# Side-chain replacements in a nanobody against a plasmid stabilization system protein

The nanobody covered a mixed surface on its target, a plasmid stabilization system protein from Bacteroidota. Helices presented hydrophobic side chains among basic and acidic ones, while a neighboring strand and loops offered further packing surface and backbone groups for hydrogen bonding.

Target sequence: MVTNKQLPVIWDKEAKTQLKKAYNKILKESYQGAITVRDGILDTVDKIQEQPHRYPADKFKTNNKGNYRAFELYNYRVAYKITDENIQILRVRHVKREPLEY

Starting nanobody sequence: DVQLVESGGGLVQPGGSLRLSCAASGFTFSDSAKGWFRQAPGKEREFIGAIDYRGRMTYYAVSEKGRFTISRDNSKNTLYLQMNSLRPEDTAVYYCAADNFWDGFSYYESSYDYWGQGTLVTVSS

Predicted complex (target, then binder):
Amino acid sequence: MVTNKQLPVIWDKEAKTQLKKAYNKILKESYQGAITVRDGILDTVDKIQEQPHRYPADKFKTNNKGNYRAFELYNYRVAYKITDENIQILRVRHVKREPLEY
Amino acid sequence: DVQLVESGGGLVQPGGSLRLSCAASGFTFSDSAKGWFRQAPGKEREFIGAIDYRGRMTYYAVSEKGRFTISRDNSKNTLYLQMNSLRPEDTAVYYCAADNFWDGFSYYESSYDYWGQGTLVTVSS
Repeated sequence: MVTNKQLPVIWDKEAKTQLKKAYNKILKESYQGAITVRDGILDTVDKIQEQPHRYPADKFKTNNKGNYRAFELYNYRVAYKITDENIQILRVRHVKREPLEY
Repeated sequence: DVQLVESGGGLVQPGGSLRLSCAASGFTFSDSAKGWFRQAPGKEREFIGAIDYRGRMTYYAVSEKGRFTISRDNSKNTLYLQMNSLRPEDTAVYYCAADNFWDGFSYYESSYDYWGQGTLVTVSS
């Protein structure tokens, strides 16, 4: 078994769709705004690879043992899961939407 | 239509080096993560490594142990695989692949929507 300081990031299909929708919605109003949000979220995911436990446990995850975590940036909440082998990006939701437990 | 075309394959001696190229067209190259895979005769296609949409983050299969380097040039819509210290076991058809998403390092073939036709690398004395 080889220890890797940077676990690979795997995006769930739903999370990919959600970020694309957010980007395209912002793009209709502002090219720079869309770039800022996209790149900010992706850069923060890069930081998660370096420090997976940097952000708090996700309060919307039921029965969370601390491996489901989330960060908020630009009014988006990004939920992720840490496993022994990867970091899974699960959801990208606007913070003003109805909270959805999972 | 999206196309990925690999080139740079050929015959190389053990211990040698080879750089593969993957030219992309028909979509915005800088909007997607890219990966390299290979398939030896009679074996399943295996993941080599991946690179994100800006070329800032790379991930490699553990078995490669620093012999291979993935890079990209978004101004030329081209992905590269530099292979050093080649061994006969590296003989395979090499494929580039693209995801229709900016980021995502996946070693599963099903995560990539677009594939090239492959370029053959033969490592032999």

All structures and binding outcomes described here were computed, not measured. Residues are numbered sequentially along each chain, without an antibody numbering scheme. Each variant was made from and compared with the template, meaning the best design up to that point.

## R56->Y + W102->E

R56->Y + W102->E was predicted to be strongly deleterious, and the starting design remained the template. Binder R56 in CDR2 had formed a salt bridge with target D43, while W102 in CDR3 had lain against target L19, K20, Y23, R38 and L42. The variant could not be placed reliably. A carboxylate probably suited that largely hydrocarbon surface poorly, although losing the arginine may also have mattered.

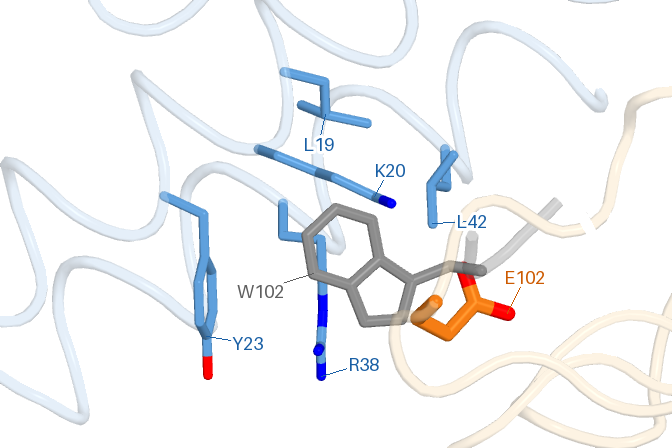
W102->E is shown with the old side chain in gray, the new one in orange, and target L19, K20, Y23, R38 and L42 in blue. In every panel, a dashed line is a polar contact in that particular model; the discussion ignores those that don't recur across predictions.

## M57->S + S111->Q

Predicted affinity increased with M57->S + S111->Q, and this variant became the template. In CDR2, methionine had rested against target D46, whereas serine formed a hydrogen bond to it. A hydroxyl was plausibly the better partner for a carboxylate. Binder position 111 in CDR3 made no persistent contact before or after, but its contribution could not be separated.

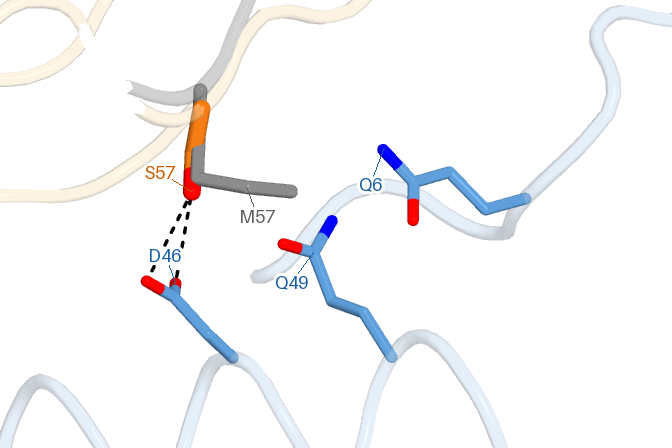
M57->S is shown near target Q6, D46 and Q49.

## Y59->W + F101->Q

The Y59->W + F101->Q variant was predicted to bind much worse and was set aside. Binder Y59 in CDR2 had contacted target P8, and F101 in CDR3 had nestled among target W11, K16, L19 and K20. No dependable model of the complex emerged. A polar amide may have been a poor substitute for the phenyl ring, or tryptophan may have crowded the proline.

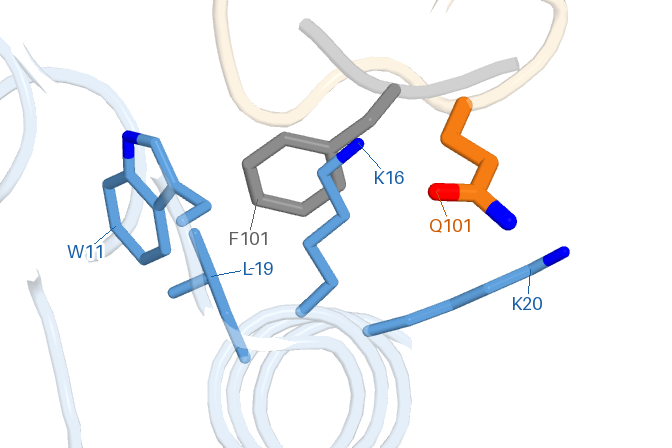
F101->Q is shown among target W11, K16, L19 and K20.

## S57->V + F105->S

S57->V + F105->S was predicted to be beneficial, and both replacements were carried forward. Valine gave up the hydrogen bond to target D46. In CDR3, F105 had packed against target P8 and paired with the backbone of target V9, whereas serine only grazed target V9 and Q49.

The nanobody also shifted, bringing its Y53 against target R38 and its D103 into a hydrogen bond with target W11. Binder D52 moved away from the like charge of target D46. This rearrangement may have outweighed the local losses.

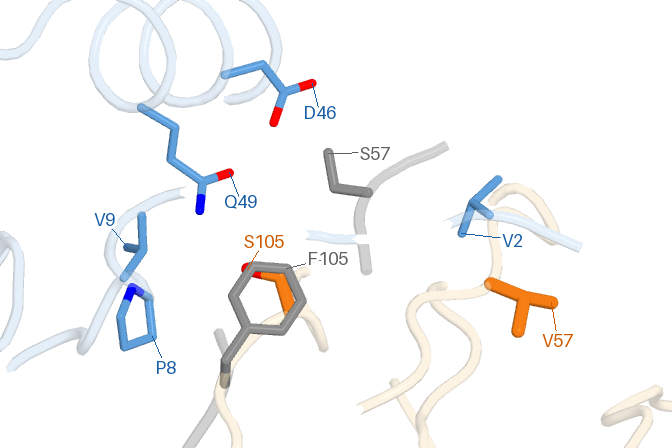
S57->V + F105->S is shown with target V2, P8, V9, D46 and Q49.

## Y53->S + R54->K

Predicted binding was far weaker with Y53->S + R54->K, so the template was kept. In CDR2, Y53 had covered target R38, D39 and L42 and hydrogen-bonded to that aspartate, while binder R54 had formed salt bridges with target D39 and D43. The variant's binding position was uncertain. Serine presumably lacked the ring's reach, and lysine, though still positive, may have spanned two carboxylates less readily than a guanidinium group.

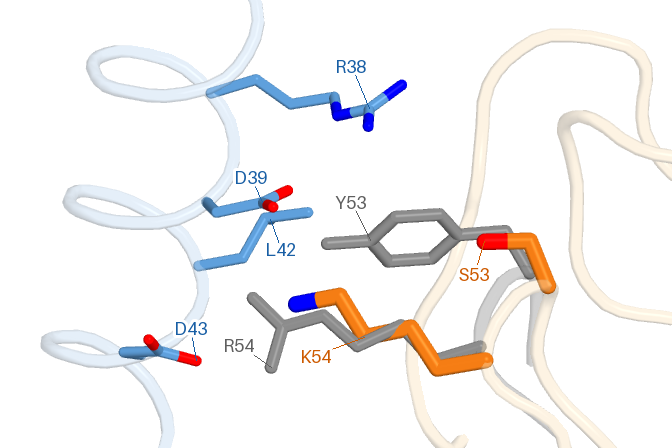
Y53->S + R54->K is laid onto the template's pose beside target R38, D39, L42 and D43.

## K34->M

The single replacement K34->M increased predicted affinity and entered the template. Neither side chain at this CDR1 position engaged the target consistently, so direct contacts did not explain the gain. Elsewhere, binder Y59 gained packing against target P8 and a hydrogen bond to the target V9 backbone. Binder Y53 gained a hydrogen bond to target R38 but left target L42. Methionine may have improved the internal packing that supported the loops.

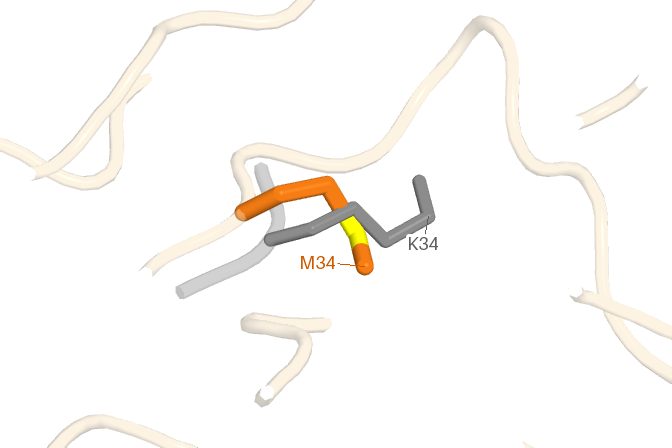
K34->M is shown with no target residue close enough to be drawn.

## R54->Y + V57->Y

With R54->Y + V57->Y, predicted affinity decreased sharply, and the pair was dropped. Binder Y54 made no lasting contact where arginine had bridged target D39 and D43. Binder Y57 reached target D46, but nearby Y59 in the same loop lost its hold on target P8 and V9. The added aromatic contact apparently could not offset these losses, which included a positive charge facing an acidic patch.

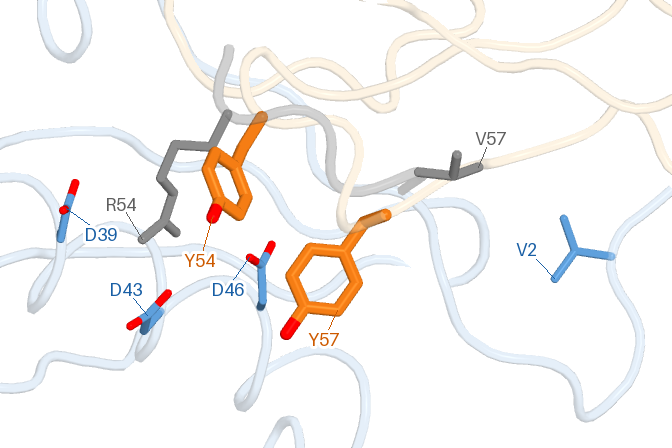
R54->Y + V57->Y is shown with target V2, D39, D43 and D46.

## Y53->F + D103->S

The Y53->F + D103->S variant was predicted to bind better and became the template. Phenylalanine gave up tyrosine's hydrogen bonds to target R38 and D39 but packed against target R38 and L42. In CDR3, D103 had touched target L42 and lain near the like charge of target D46, whereas serine only brushed target W11 and L42.

Binder W102 also gained contact with target L42, and the backbone of binder T58 bonded to target Q49. Less repulsion at binder position 103 and better hydrophobic packing were both plausible causes, even though binder D52 again approached target D46.

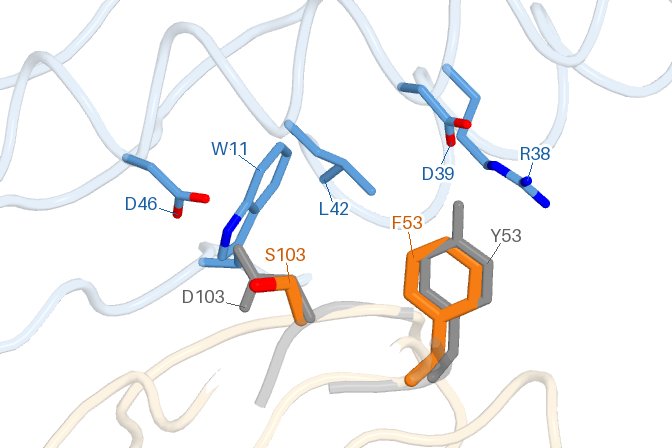
Y53->F + D103->S is shown with target W11, R38, D39, L42 and D46.

## W102->D + Q111->W

W102->D + Q111->W was predicted to be highly deleterious and was not retained. The indole of binder W102 had stretched from target L19 to L42, and binder Q111 had by this stage acquired a hydrogen bond to target K16. The variant gave no trustworthy pose. As with glutamate earlier, an acid probably could not stand in for the indole, although the new tryptophan may have added a penalty.

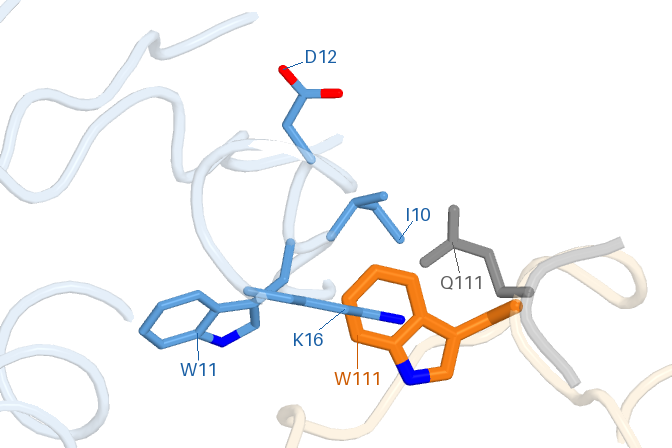
Q111->W is laid onto the template's pose near target I10, W11, D12 and K16.

## F53->D + S105->W

Predicted binding became much weaker with F53->D + S105->W, leaving the template unchanged. Aspartate lost the ring's contacts with target R38 and L42, and binder R54 lost its salt bridge to target D39. In the template, S105 had settled against target P8, bonding to the target V9 backbone through both its backbone and its hydroxyl. Tryptophan merely skimmed target V9 and Q49. Both an acid near the acidic patch and bulk beside the strand may have been unfavorable.

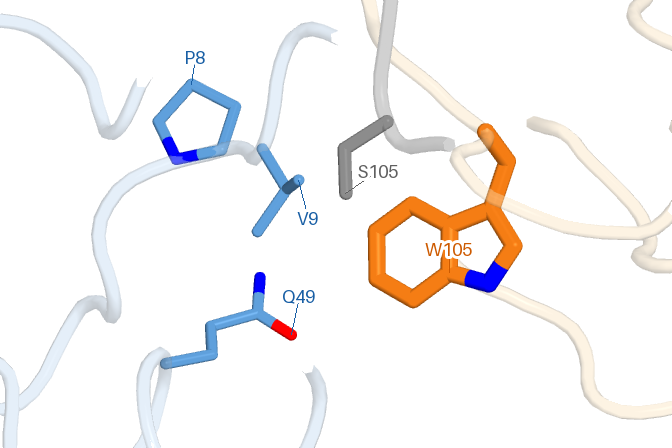
S105->W is shown beside target P8, V9 and Q49.

## F53->L + F101->L

F53->L + F101->L greatly decreased predicted affinity and was discarded. Binder F53 had covered target R38 and L42, and binder F101 had occupied the site around target W11 and L19. The new complex could not be modelled with confidence. Leucine preserved hydrophobicity, suggesting that ring size or flatness mattered at one or both positions.

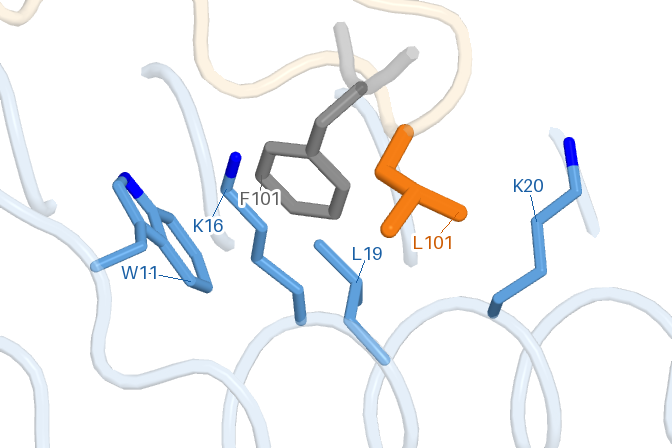
F101->L is shown with target W11, K16, L19 and K20.

## F101->L + S106->G

The F101->L + S106->G variant was predicted to bind far worse, and the template stood. Leucine kept contact with target W11 and K16 but no longer reached target L19 or K20. In CDR3, S106 had lightly touched target V9 and I10, and glycine grazed only the valine. Incomplete packing and a more flexible loop may both have contributed.

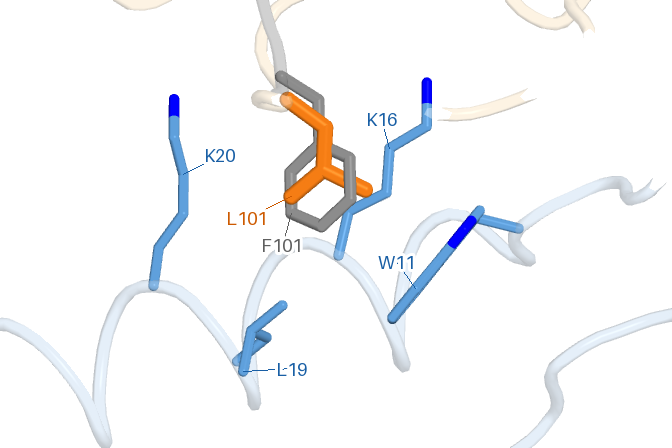
Target W11, K16, L19 and K20 are drawn around F101->L.

## N100->S + S105->G

N100->S + S105->G was predicted to be deleterious and was not adopted. Binder position 100 in CDR3 kept its backbone hydrogen bond to target K20. Glycine, however, lost serine's packing against target P8 and its bonds to target V9. The missing hydroxyl and greater backbone freedom may have loosened the pairing with the strand, though neither replacement was tested alone.

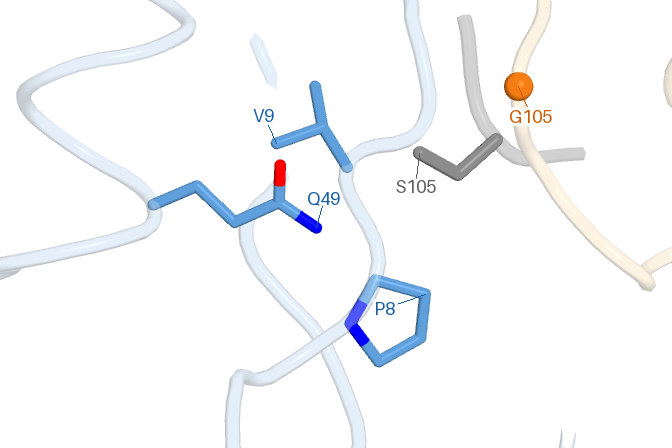
S105->G is shown near target P8, V9 and Q49.

## D31->E + G104->A

Predicted affinity decreased with D31->E + G104->A, and neither replacement was kept. D31 in CDR1 had made marginal contact with target R38, as had G104 in CDR3 with target V9 and W11. Both contacts faded, and binder S105 lost its packing against target P8 and its backbone pairing with target V9. The added methyl group may have disturbed a loop shape that glycine allowed, although an effect of glutamate could not be excluded.

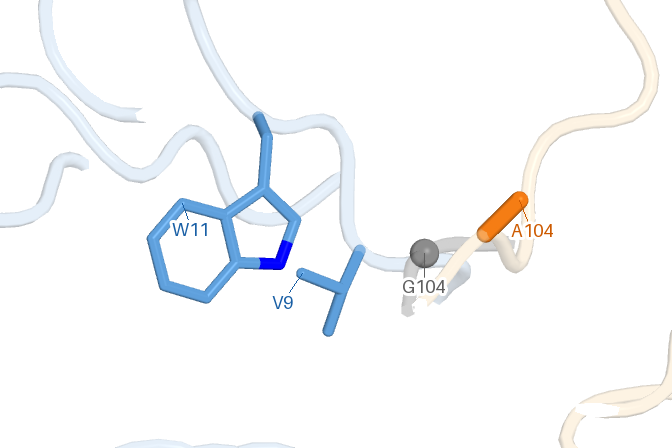
G104->A is shown beside target V9 and W11.

## S105->V + Q111->L

For S105->V + Q111->L, predicted binding was much weaker, and the template was retained. These replacements removed the hydroxyl that had bonded to the target V9 backbone and the amide that had bonded to target K16. No reliable binding arrangement was found. The nonpolar side chains could supply neither bond, which offered a likely explanation.

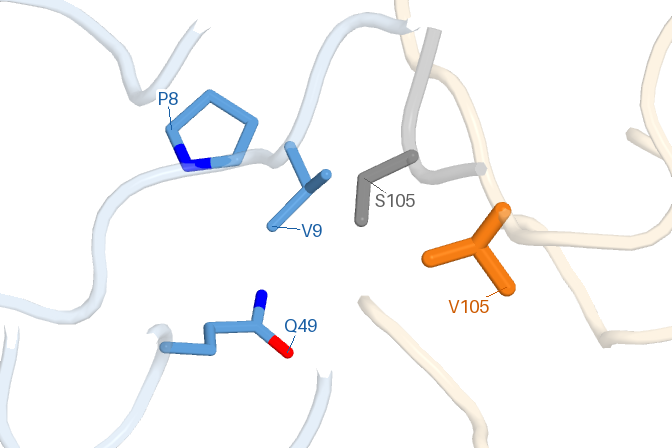
S105->V is laid onto the template's pose with target P8, V9 and Q49.

## F101->L

On its own, F101->L was predicted to be deleterious, so phenylalanine stayed. Leucine again contacted target W11 and K16 while missing target L19 and K20, suggesting that it underfilled the site. The decrease was smaller than when it was paired with F53->L or S106->G, implying that each of those had added a cost in that setting.

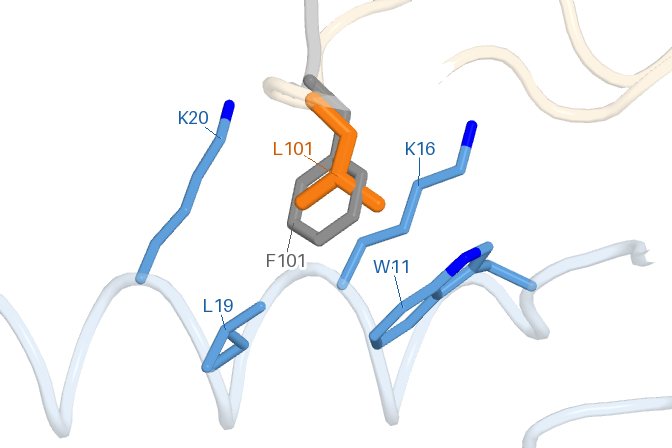
F101->L is shown amid target W11, K16, L19 and K20.

## F53->L + S105->R

A large decrease in predicted affinity followed F53->L + S105->R, and the variant was set aside. Leucine did not maintain the ring's contacts with target R38 and L42. Arginine lost serine's interactions with target P8 and V9 and only brushed target D46 and Q49, forming no salt bridge. Two parts of the interface appeared to have loosened together.

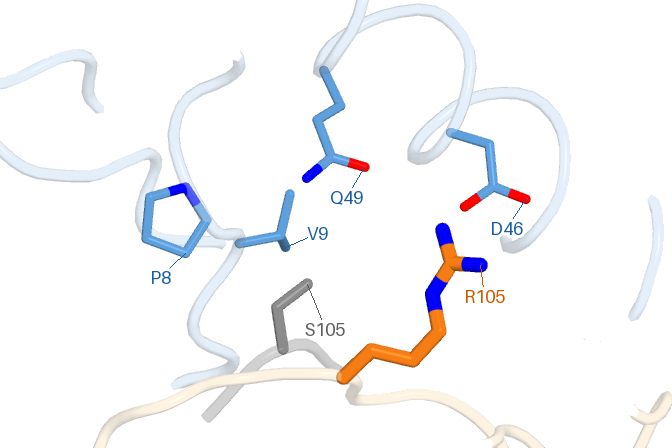
S105->R is shown with target P8, V9, D46 and Q49.

## F53->V + T58->I

The F53->V + T58->I variant was predicted to bind worse and did not replace the template. Valine left target L42 and scarcely reached target R38, probably because it was too short. Isoleucine, also in CDR2, lost the backbone hydrogen bond to target Q49. Binder R54 traded its salt bridge with target D39 for one with target D46, which may have softened the loss.

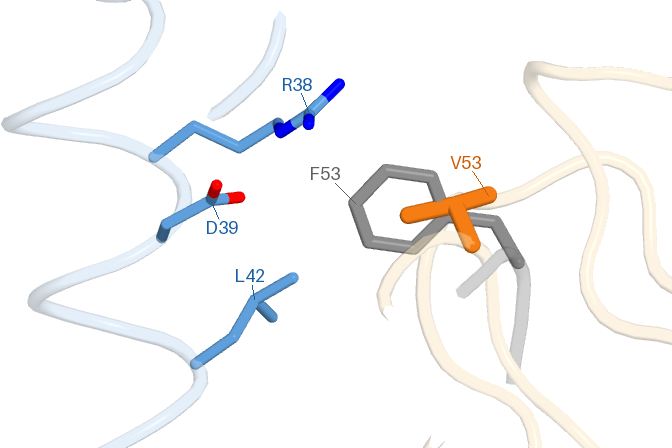
F53->V is shown near target R38, D39 and L42.

## The best design and the target's preferences

The best design came from the Y53->F + D103->S variant and was predicted to bind far better than the starting nanobody. Relative to that start, it carried K34->M + Y53->F + M57->V + D103->S + F105->S + S111->Q, and its interface was modelled with confidence.

Final nanobody sequence: DVQLVESGGGLVQPGGSLRLSCAASGFTFSDSAMGWFRQAPGKEREFIGAIDFRGRVTYYAVSEKGRFTISRDNSKNTLYLQMNSLRPEDTAVYYCAADNFWSGSSYYESQYDYWGQGTLVTVSS

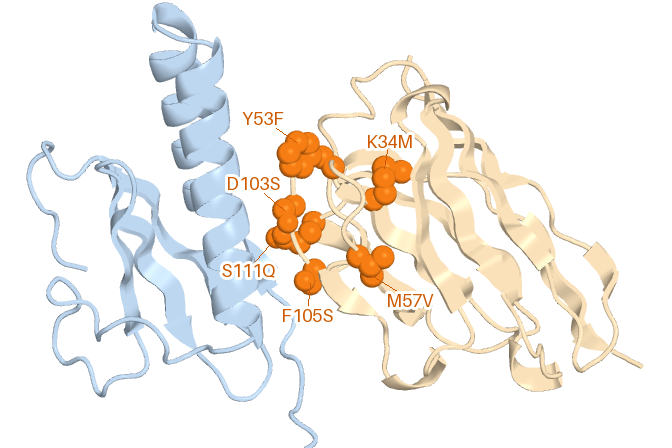
The final complex is shown with the target in pale blue, the binder in pale orange, and the side chains that differ from the start as orange spheres.

On the helices, the predictions favored aromatic side chains: binder F101 against target W11, K16, L19 and K20, binder W102 across target L19, K20, Y23, R38 and L42, and binder F53 against target R38 and L42. Of these three, only F101 was tested alone. Complementary charges flanked the rings, with binder R54 facing target D39 and D43, binder R56 facing target D46, and binder D99 facing target K16.

Along the strand, the favored design used small residues at binder positions 103 to 106, with S105 hydrogen-bonding to the target V9 backbone. Binder Y59, Y107 and Y108 added packing around target P8 and I10, and binder Q111 supplied a polar partner for target K16. Away from the interface, methionine was preferred to lysine at binder position 34.

Mostly on the evidence of paired replacements, the predictions argued against exchanging the three central rings for polar or aliphatic side chains, removing the arginines opposite the acidic patch, or keeping an acid at binder position 103. They also disfavored replacing binder S105 with glycine or a bulkier residue, and altering the glycine and serine on either side of it.